# Fitting a minibinder to a Gemella phage protein

The starting design is an 87-residue minibinder that lays a strand and two helices against its target, an HK97 gp10 family phage protein from Gemella. Every structure and outcome here is a prediction, with no binding measurements behind it.

Target sequence: MSNIISIGISDFGLQEYLETYPLKVHIIADKAAYKAAKEGRALLLVTSPVKSGRYARGWSVRNNTTVASGIEYVVHNKNSPYSVHLLEDGHEMFIRGVYTGKRVAGIPHFEKAKEKAGDLFEQYFDDGLRSLD

Starting design: MEFRITVDRDEYREKLMRRVAEHLIEDLEKLVEDFAKENDDDDDYKTLKEKIEKLKKDLKSIDGGEAFDKVLDLIFDVFEYLARKLR

Co-folded model of the target and the binder:
């Protein structure tokens, strides 16, 4: 029988953890980021100004992951990318290039979804790590 | 205007090291408890159990790198305990 002194780090599974956990944690982080991005988009679909529905339907998730950036999911509006700021914060109204003296009030939707998605990502990442055995 | 969900490299490393440390502490605790039950232990076991409980409490206030370092120290303490009892 081996001397107890010969029981090393490998006997406690540390080497297995170090060899397998980086990939497992990366997969957990990727799934958490994707799910958070998708749910941020889902919130945008419901909360967006819906004059015609085209703006709301424009919300999309793009996987922008690269070796340089790491895991990156982008939530963007592919139908009206330049309108997001105007609808979120409001803008001055012009008719035929002439300022009407009126301002169109913003309808908050983007910053709420961004904040919620960020919170969901941290929650999902932590939940995934807790389930890792 | 758009937003991004990204994984910060430092956050990744901290969470990875913390999770490994948590699992190792649980494994070491079980090993020591199982061994003590079979070998009628007393003050040495009590001292080691107190160190384990203190580290479990401290995990909440330290980062994952520090947690991992402290677990390595605990591994050496467990080795010394087992060596004394198996002589």
């Amino acid at each position: 029988m081996s001397n107890i002194i010969s029981i090393g780090i490998s006997d406690f599974g540390l080497q297995e953890y170090l060899e397998t956990y980086p990939l497992k944690v990366h997969i957990i982080a990727d799934k958490a980021a994707y799910k958070a991005a998708k749910e941020g988009r889902a919130l945008l679909l419901v909360t967006s100004p819906v004059k015609s529905g085209r703006y709301a339907r424009g919300w999309s998730v793009r996987n922008n992951t690269t070796v340089a950036s790491g895991i990156e999911y982008v939530v963007h509006n592919k139908n009206s990318p330049y309108s997001v700021h105007l609808l979120e914060d409001g803008h001055e109204m012009f008719i035929r290039g002439v300022y009407t003296g009126k301002r169109v009030a913003g309808i908050p939707h983007f910053e709420k979804a961004k904040e919620k998605a960020g919170d969901l990502f941290e929650q999902y990442f932590d939940d995934g790590l807790r389930s890792l055995d | 205007m758009e937003f991004r969900i990204t994984v910060d490299r430092d956050e990744y490393r901290e969470k990875l090291m913390r999770r490994v440390a948590e699992h190792l502490i649980e494994d070491l605790e079980k090993l020591v408890e199982d061994f003590a039950k079979e070998n009628d232990d007393d003050d040495d076991y009590k001292t080691l159990k107190e160190k384990i409980e203190k580290l479990k409490k401290d995990l909440k206030s330290i980062d994952g790198g520090e947690a991992f370092d402290k677990v390595l120290d605990l591994i050496f303490d467990v080795f010394e305990y087992l060596a004394r009892k198996l002589r």

The binder's strand pairs with the target's backbone at Y73 and V75, pointing its own F3, I5 and V7 toward the target's helices. The binder's first helix runs across target V25, Y21 and Y17, while its third helix meets the target's N-terminal loop.

Each step changes the binder, starting from the baseline, the best design so far. Changes carry forward only when they produce a new baseline.

## Along the helices

What does L16→H do to a leucine that rests against target Y21, P22 and V25? The variant ranks far lower, and no reliable pose emerges. Histidine is probably too polar for this hydrophobic patch.

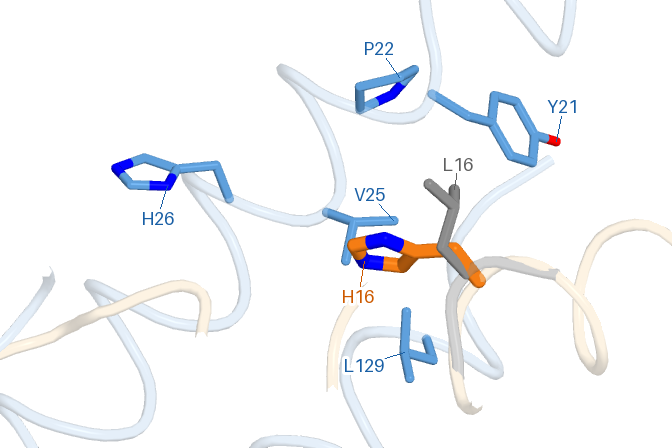
L16→H overlaid on the earlier pose, with the old side chain gray, the new one orange and target Y21, P22 and V25 in blue. Throughout, dashed lines are the polar contacts of just the one model drawn; only those that persist from model to model count as bonds in the text.

How do H23→K, G65→N and L86→S fare together? H23 touches target Y17, Y21 and D133 and hydrogen-bonds to Y21 and the L132 backbone. Binder G65 has no lasting partner, and L86 meets target I4. The trio is predicted to bind more tightly and becomes the baseline. K23 lies along both tyrosines, N65 stays free and S86 touches target I5. A flexible lysine may suit those rings, though no single change can take the credit.

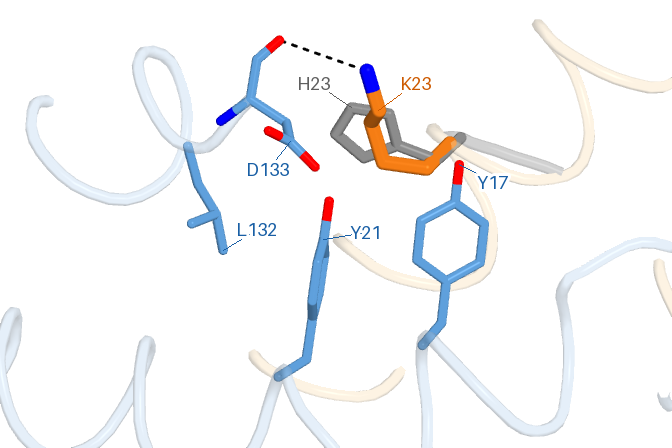
H23→K beside target Y17, Y21, L132 and D133.

What about R19→W, K23→R and F79→V? R19 leans on target Y21 and hydrogen-bonds to the backbone of L129, R130 and L132. Binder K23 covers the two tyrosines, and F79 meets target I7 and F12. The modelled interaction gets much weaker, with no dependable placement. Tryptophan cannot reproduce arginine's spread of hydrogen bonds, which is one possible cause.

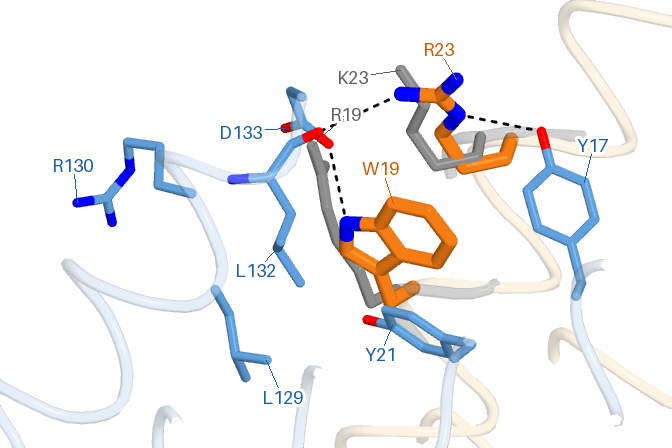
R19→W and K23→R near target Y17, Y21, L129 and L132.

Does F35→N matter, given that F35 has no consistent target contact? The rank hardly moves, so the baseline stands. Asparagine finds no partner either, although binder D27 now reaches target F12.

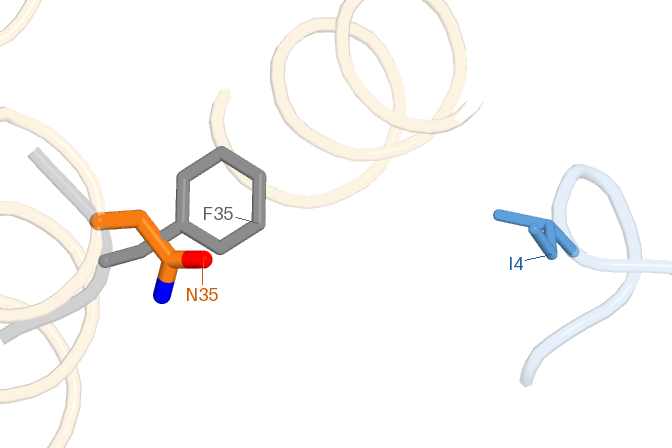
F35→N with target I4.

And A83→R, where alanine only grazes target I4? Predicted binding is about the same. The arginine settles against nothing on the target, so its charge probably goes unused.

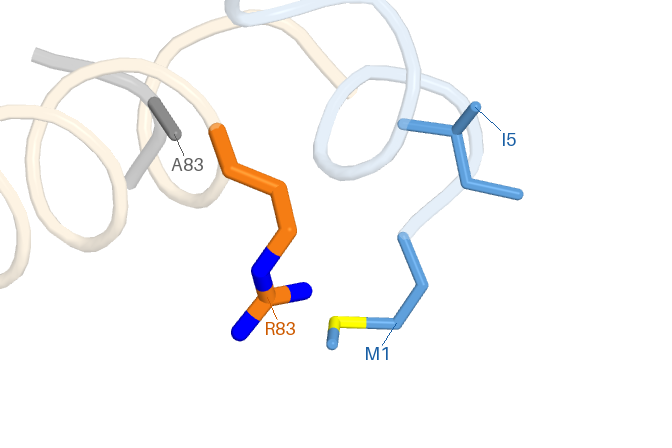
A83→R with target M1 and I5.

What happens when R19→Y alone replaces the arginine that bonds to the target's C-terminal backbone? The design is predicted to bind much more weakly. Tyrosine touches target Y21 and L132, but the hydrogen bonds vanish, and binder F68 leaves target L14. These losses apparently outweigh a new salt bridge from binder K23 to target D133.

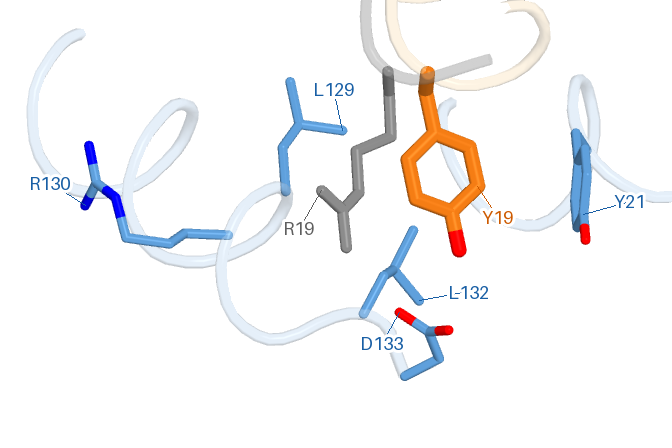
R19→Y among target Y21, L129, R130 and L132.

## The strand and the helical faces

What comes of T6→V, F76→L and L82→I? T6 touches target E72, L82 touches target I4, and F76 has no stable contact. The design ranks level with the baseline. V6 keeps the same neighbor, L76 and I82 sit free, and binder V7 gains a backbone hydrogen bond with target I71. Small gains and losses may cancel.

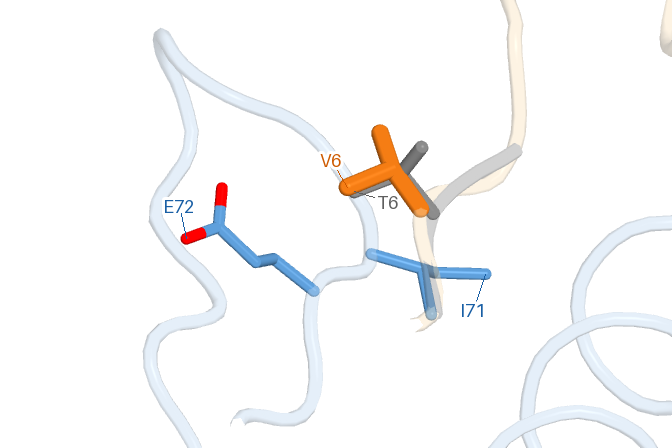
T6→V next to target I71 and E72.

How does E2→D affect a glutamate that pairs with target R62 and rests on V74 and H76? The modelled interaction is essentially unchanged. The shorter aspartate keeps the packing but drops the salt bridge, suggesting that the bridge contributes little.

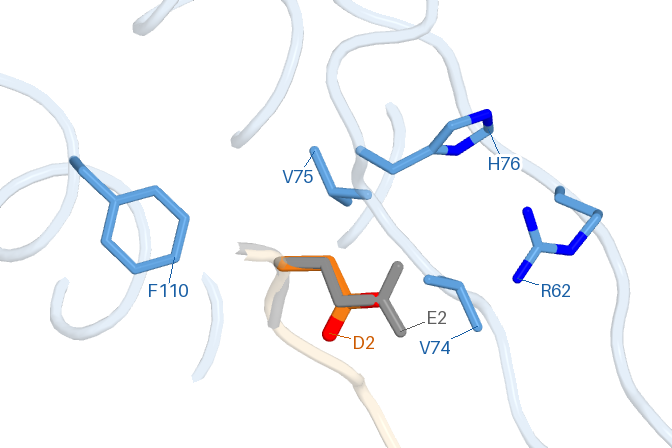
E2→D near target R62, V74 and H76.

What if L16→F comes with D27→E and S86→D? L16 occupies its hydrophobic patch, D27 hydrogen-bonds to target Y17, and S86 touches target I5. The combination ranks far lower and has no trustworthy pose. Phenylalanine may crowd the patch, but either new acidic residue could contribute.

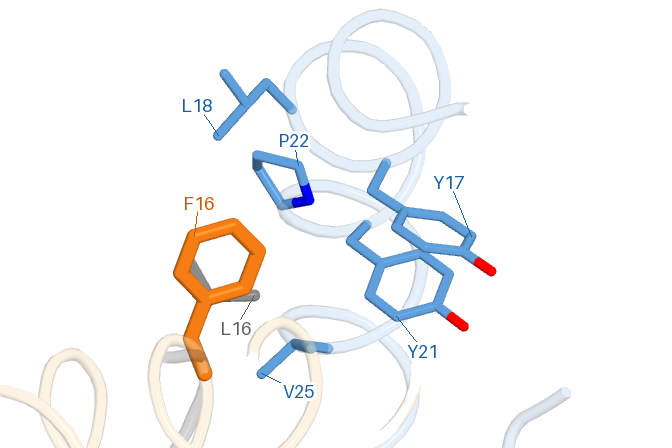
L16→F beside target Y21, P22 and V25.

Where does Y12→Q lead, when the tyrosine touches target V25 and hydrogen-bonds to the P22 backbone? It is predicted to bind more tightly and is carried forward. Glutamine hydrogen-bonds to target H26, while binder V7 gains contact with target F125 and a backbone bond to I71. The slimmer side chain may let the strand's end settle closer.

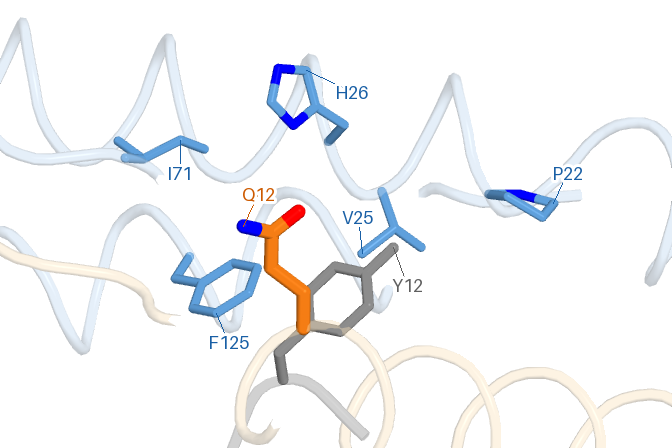
Y12→Q among target P22, V25 and H26.

What does F79→I do against target I7, G8 and F12? The modelled interaction gets stronger, and isoleucine joins the baseline. It touches the same residues as phenylalanine did, so the contacts alone do not explain the gain.

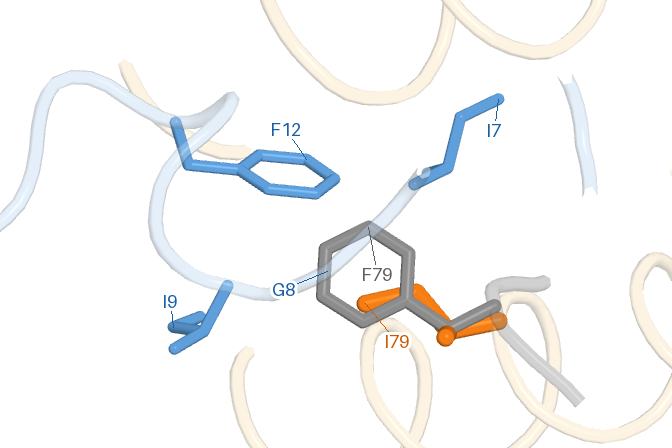
F79→I against target I7, G8, I9 and F12.

How about V7→I, where valine nestles among target A29, I71, F121 and F125? Predicted binding is far weaker, and the binder's placement becomes uncertain. The pocket probably lacks room for even one more carbon.

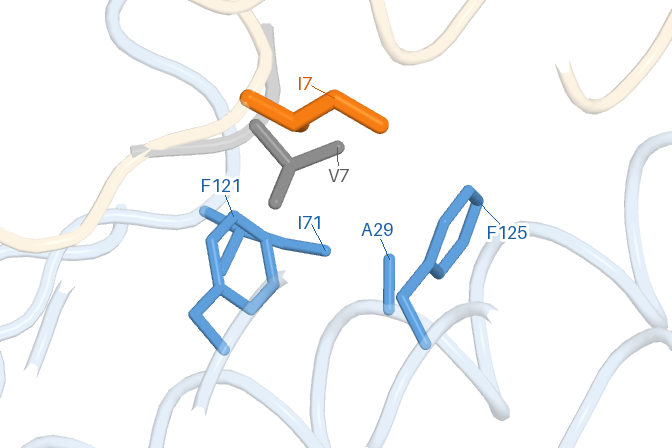
V7→I amid target A29, I71, F121 and F125.

What follows from E2→P, with the glutamate now touching just target V74 and H76? The rank stays about the same. Proline keeps both neighbors, again suggesting that this position needs no salt bridge.

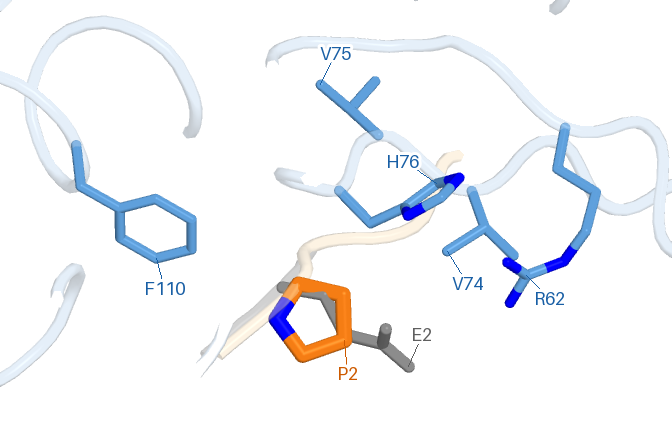
E2→P near target R62, V74 and H76.

## The target's termini and strand edge

What is the effect of L24→P, L31→I and F76→M? L24 covers target F12, L14 and Y17, L31 meets target I7 and F12, and F76 now touches target I9. The variant ranks far lower. The changed positions lose target Y17, I7 and I9 respectively, and binder R19 and D27 lose bonds to the target's backbone. Proline may distort the first helix, though its effect is not isolated.

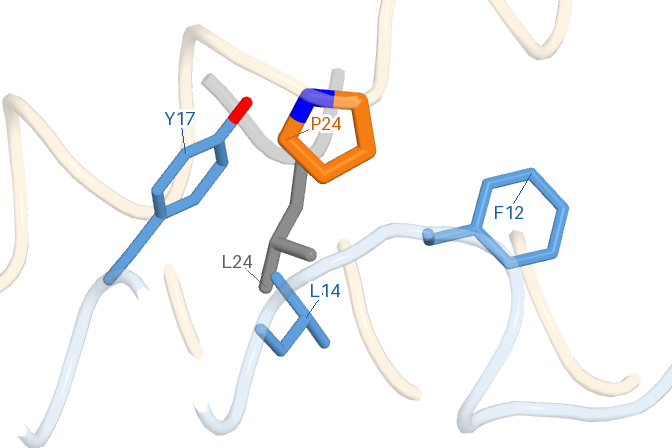
L24→P facing target F12, L14 and Y17.

What does R19→A do to the arginine's hold on target Y21 and the C-terminal backbone? The modelled interaction gets weaker. Alanine keeps only Y21, and binder I79 slips off target I7 and F12. Like tyrosine, it forfeits the hydrogen bonds, which is the likely shared cost.

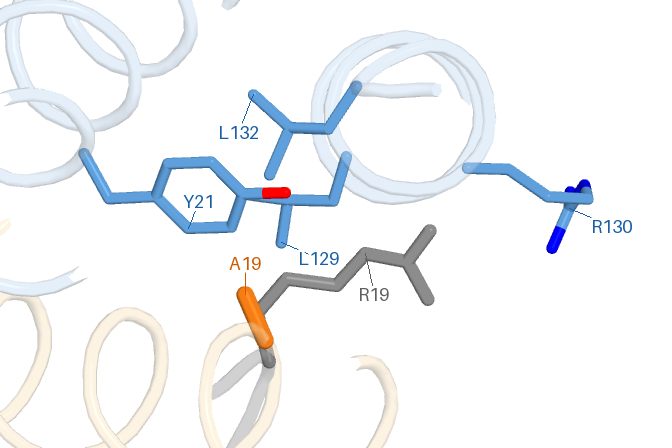
R19→A with target Y21, L129, R130 and L132.

How do R4→Y and F76→W play out? R4 touches target V74 and forms a salt bridge with E72, while binder F76 meets target I9. The pair is predicted to bind much more weakly. Y4 keeps the packing without the bridge, W76 has no steady partner, and the binder shifts, breaking its Q12 bond to target H26. Lost charge or added bulk could be responsible.

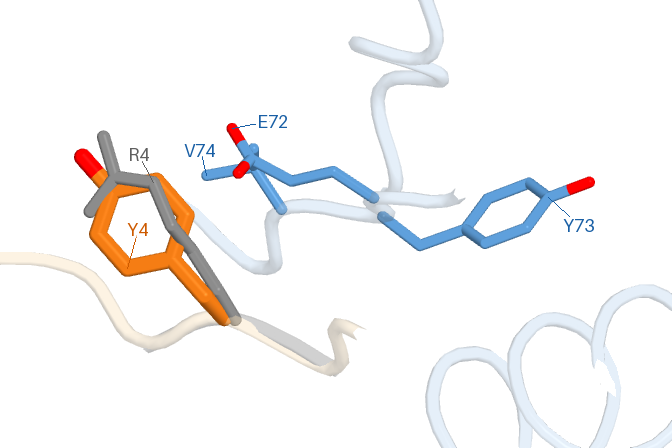
R4→Y over target E72, Y73 and V74.

What about R9→P with K15→R? R9 only brushes target V67 and G70, and K15 lies against target F125 and L129. This design ranks higher and becomes the baseline. P9 sits against target S69 and G70, R15 adds a salt bridge to target D126, and binder K23 gains one to target D133. Proline often suits the start of a helix, and arginine reaches farther than lysine, so either may help.

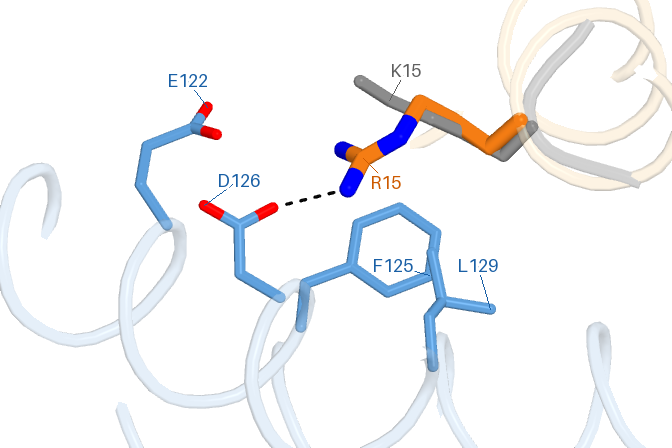
K15→R beside target E122, F125, D126 and L129.

And R4→Q, D8→Q and F76→T together? R4 pairs with target E72, D8 skims target S69 and G70, and F76 touches target I9. The modelled interaction gets much weaker. Q8 hydrogen-bonds to the target's S69 backbone, but Q4 lacks the salt bridge and T76 loses its contact. Binder V20 and L24 also part from target L18 and L14, so the cost may be spread widely.

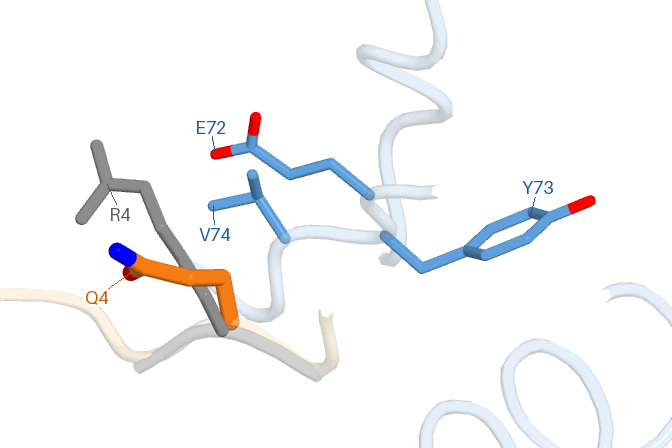
R4→Q over target E72, Y73 and V74.

## What this target wants

The best design carries R9→P, Y12→Q, K15→R, H23→K, G65→N, F79→I and L86→S. It ranks far above the start, with a confidently predicted interface.

Final design: MEFRITVDPDEQRERLMRRVAEKLIEDLEKLVEDFAKENDDDDDYKTLKEKIEKLKKDLKSIDGNEAFDKVLDLIFDVIEYLARKSR

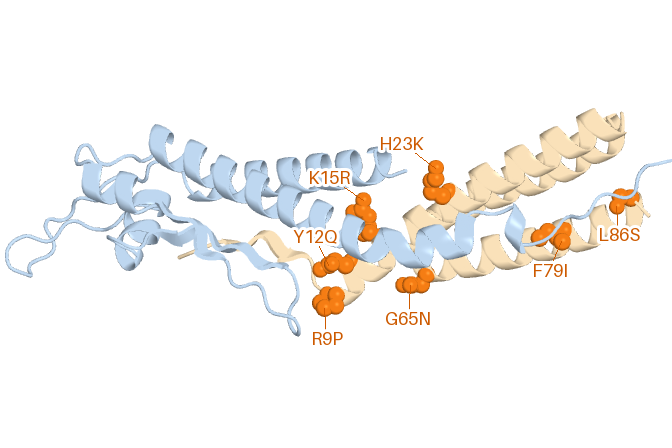
The final complex, with the target pale blue, the binder pale orange and side chains that differ from the start as orange spheres.

The predictions favor a paired binder strand with hydrophobic F3 and I5, a compact valine at 7 and probably arginine at 4, opposite target E72. Binder position 2 is permissive.

Along the binder's first helix, they favor glutamine at 12, leucine at 16 and arginine at 19 to hydrogen-bond with the target's backbone. P9, R15 and K23 also fit, though each arrives alongside other changes. The target's N-terminal region is met by hydrophobic binder residues, including L24, L31, F76 and I79, with isoleucine preferred over phenylalanine at 79.

The clearest things to avoid in the binder are isoleucine at 7, histidine at 16 and the loss of R19. Combined changes also cast suspicion on a mid-helix proline at 24, extra bulk at 16 and an uncharged residue at 4.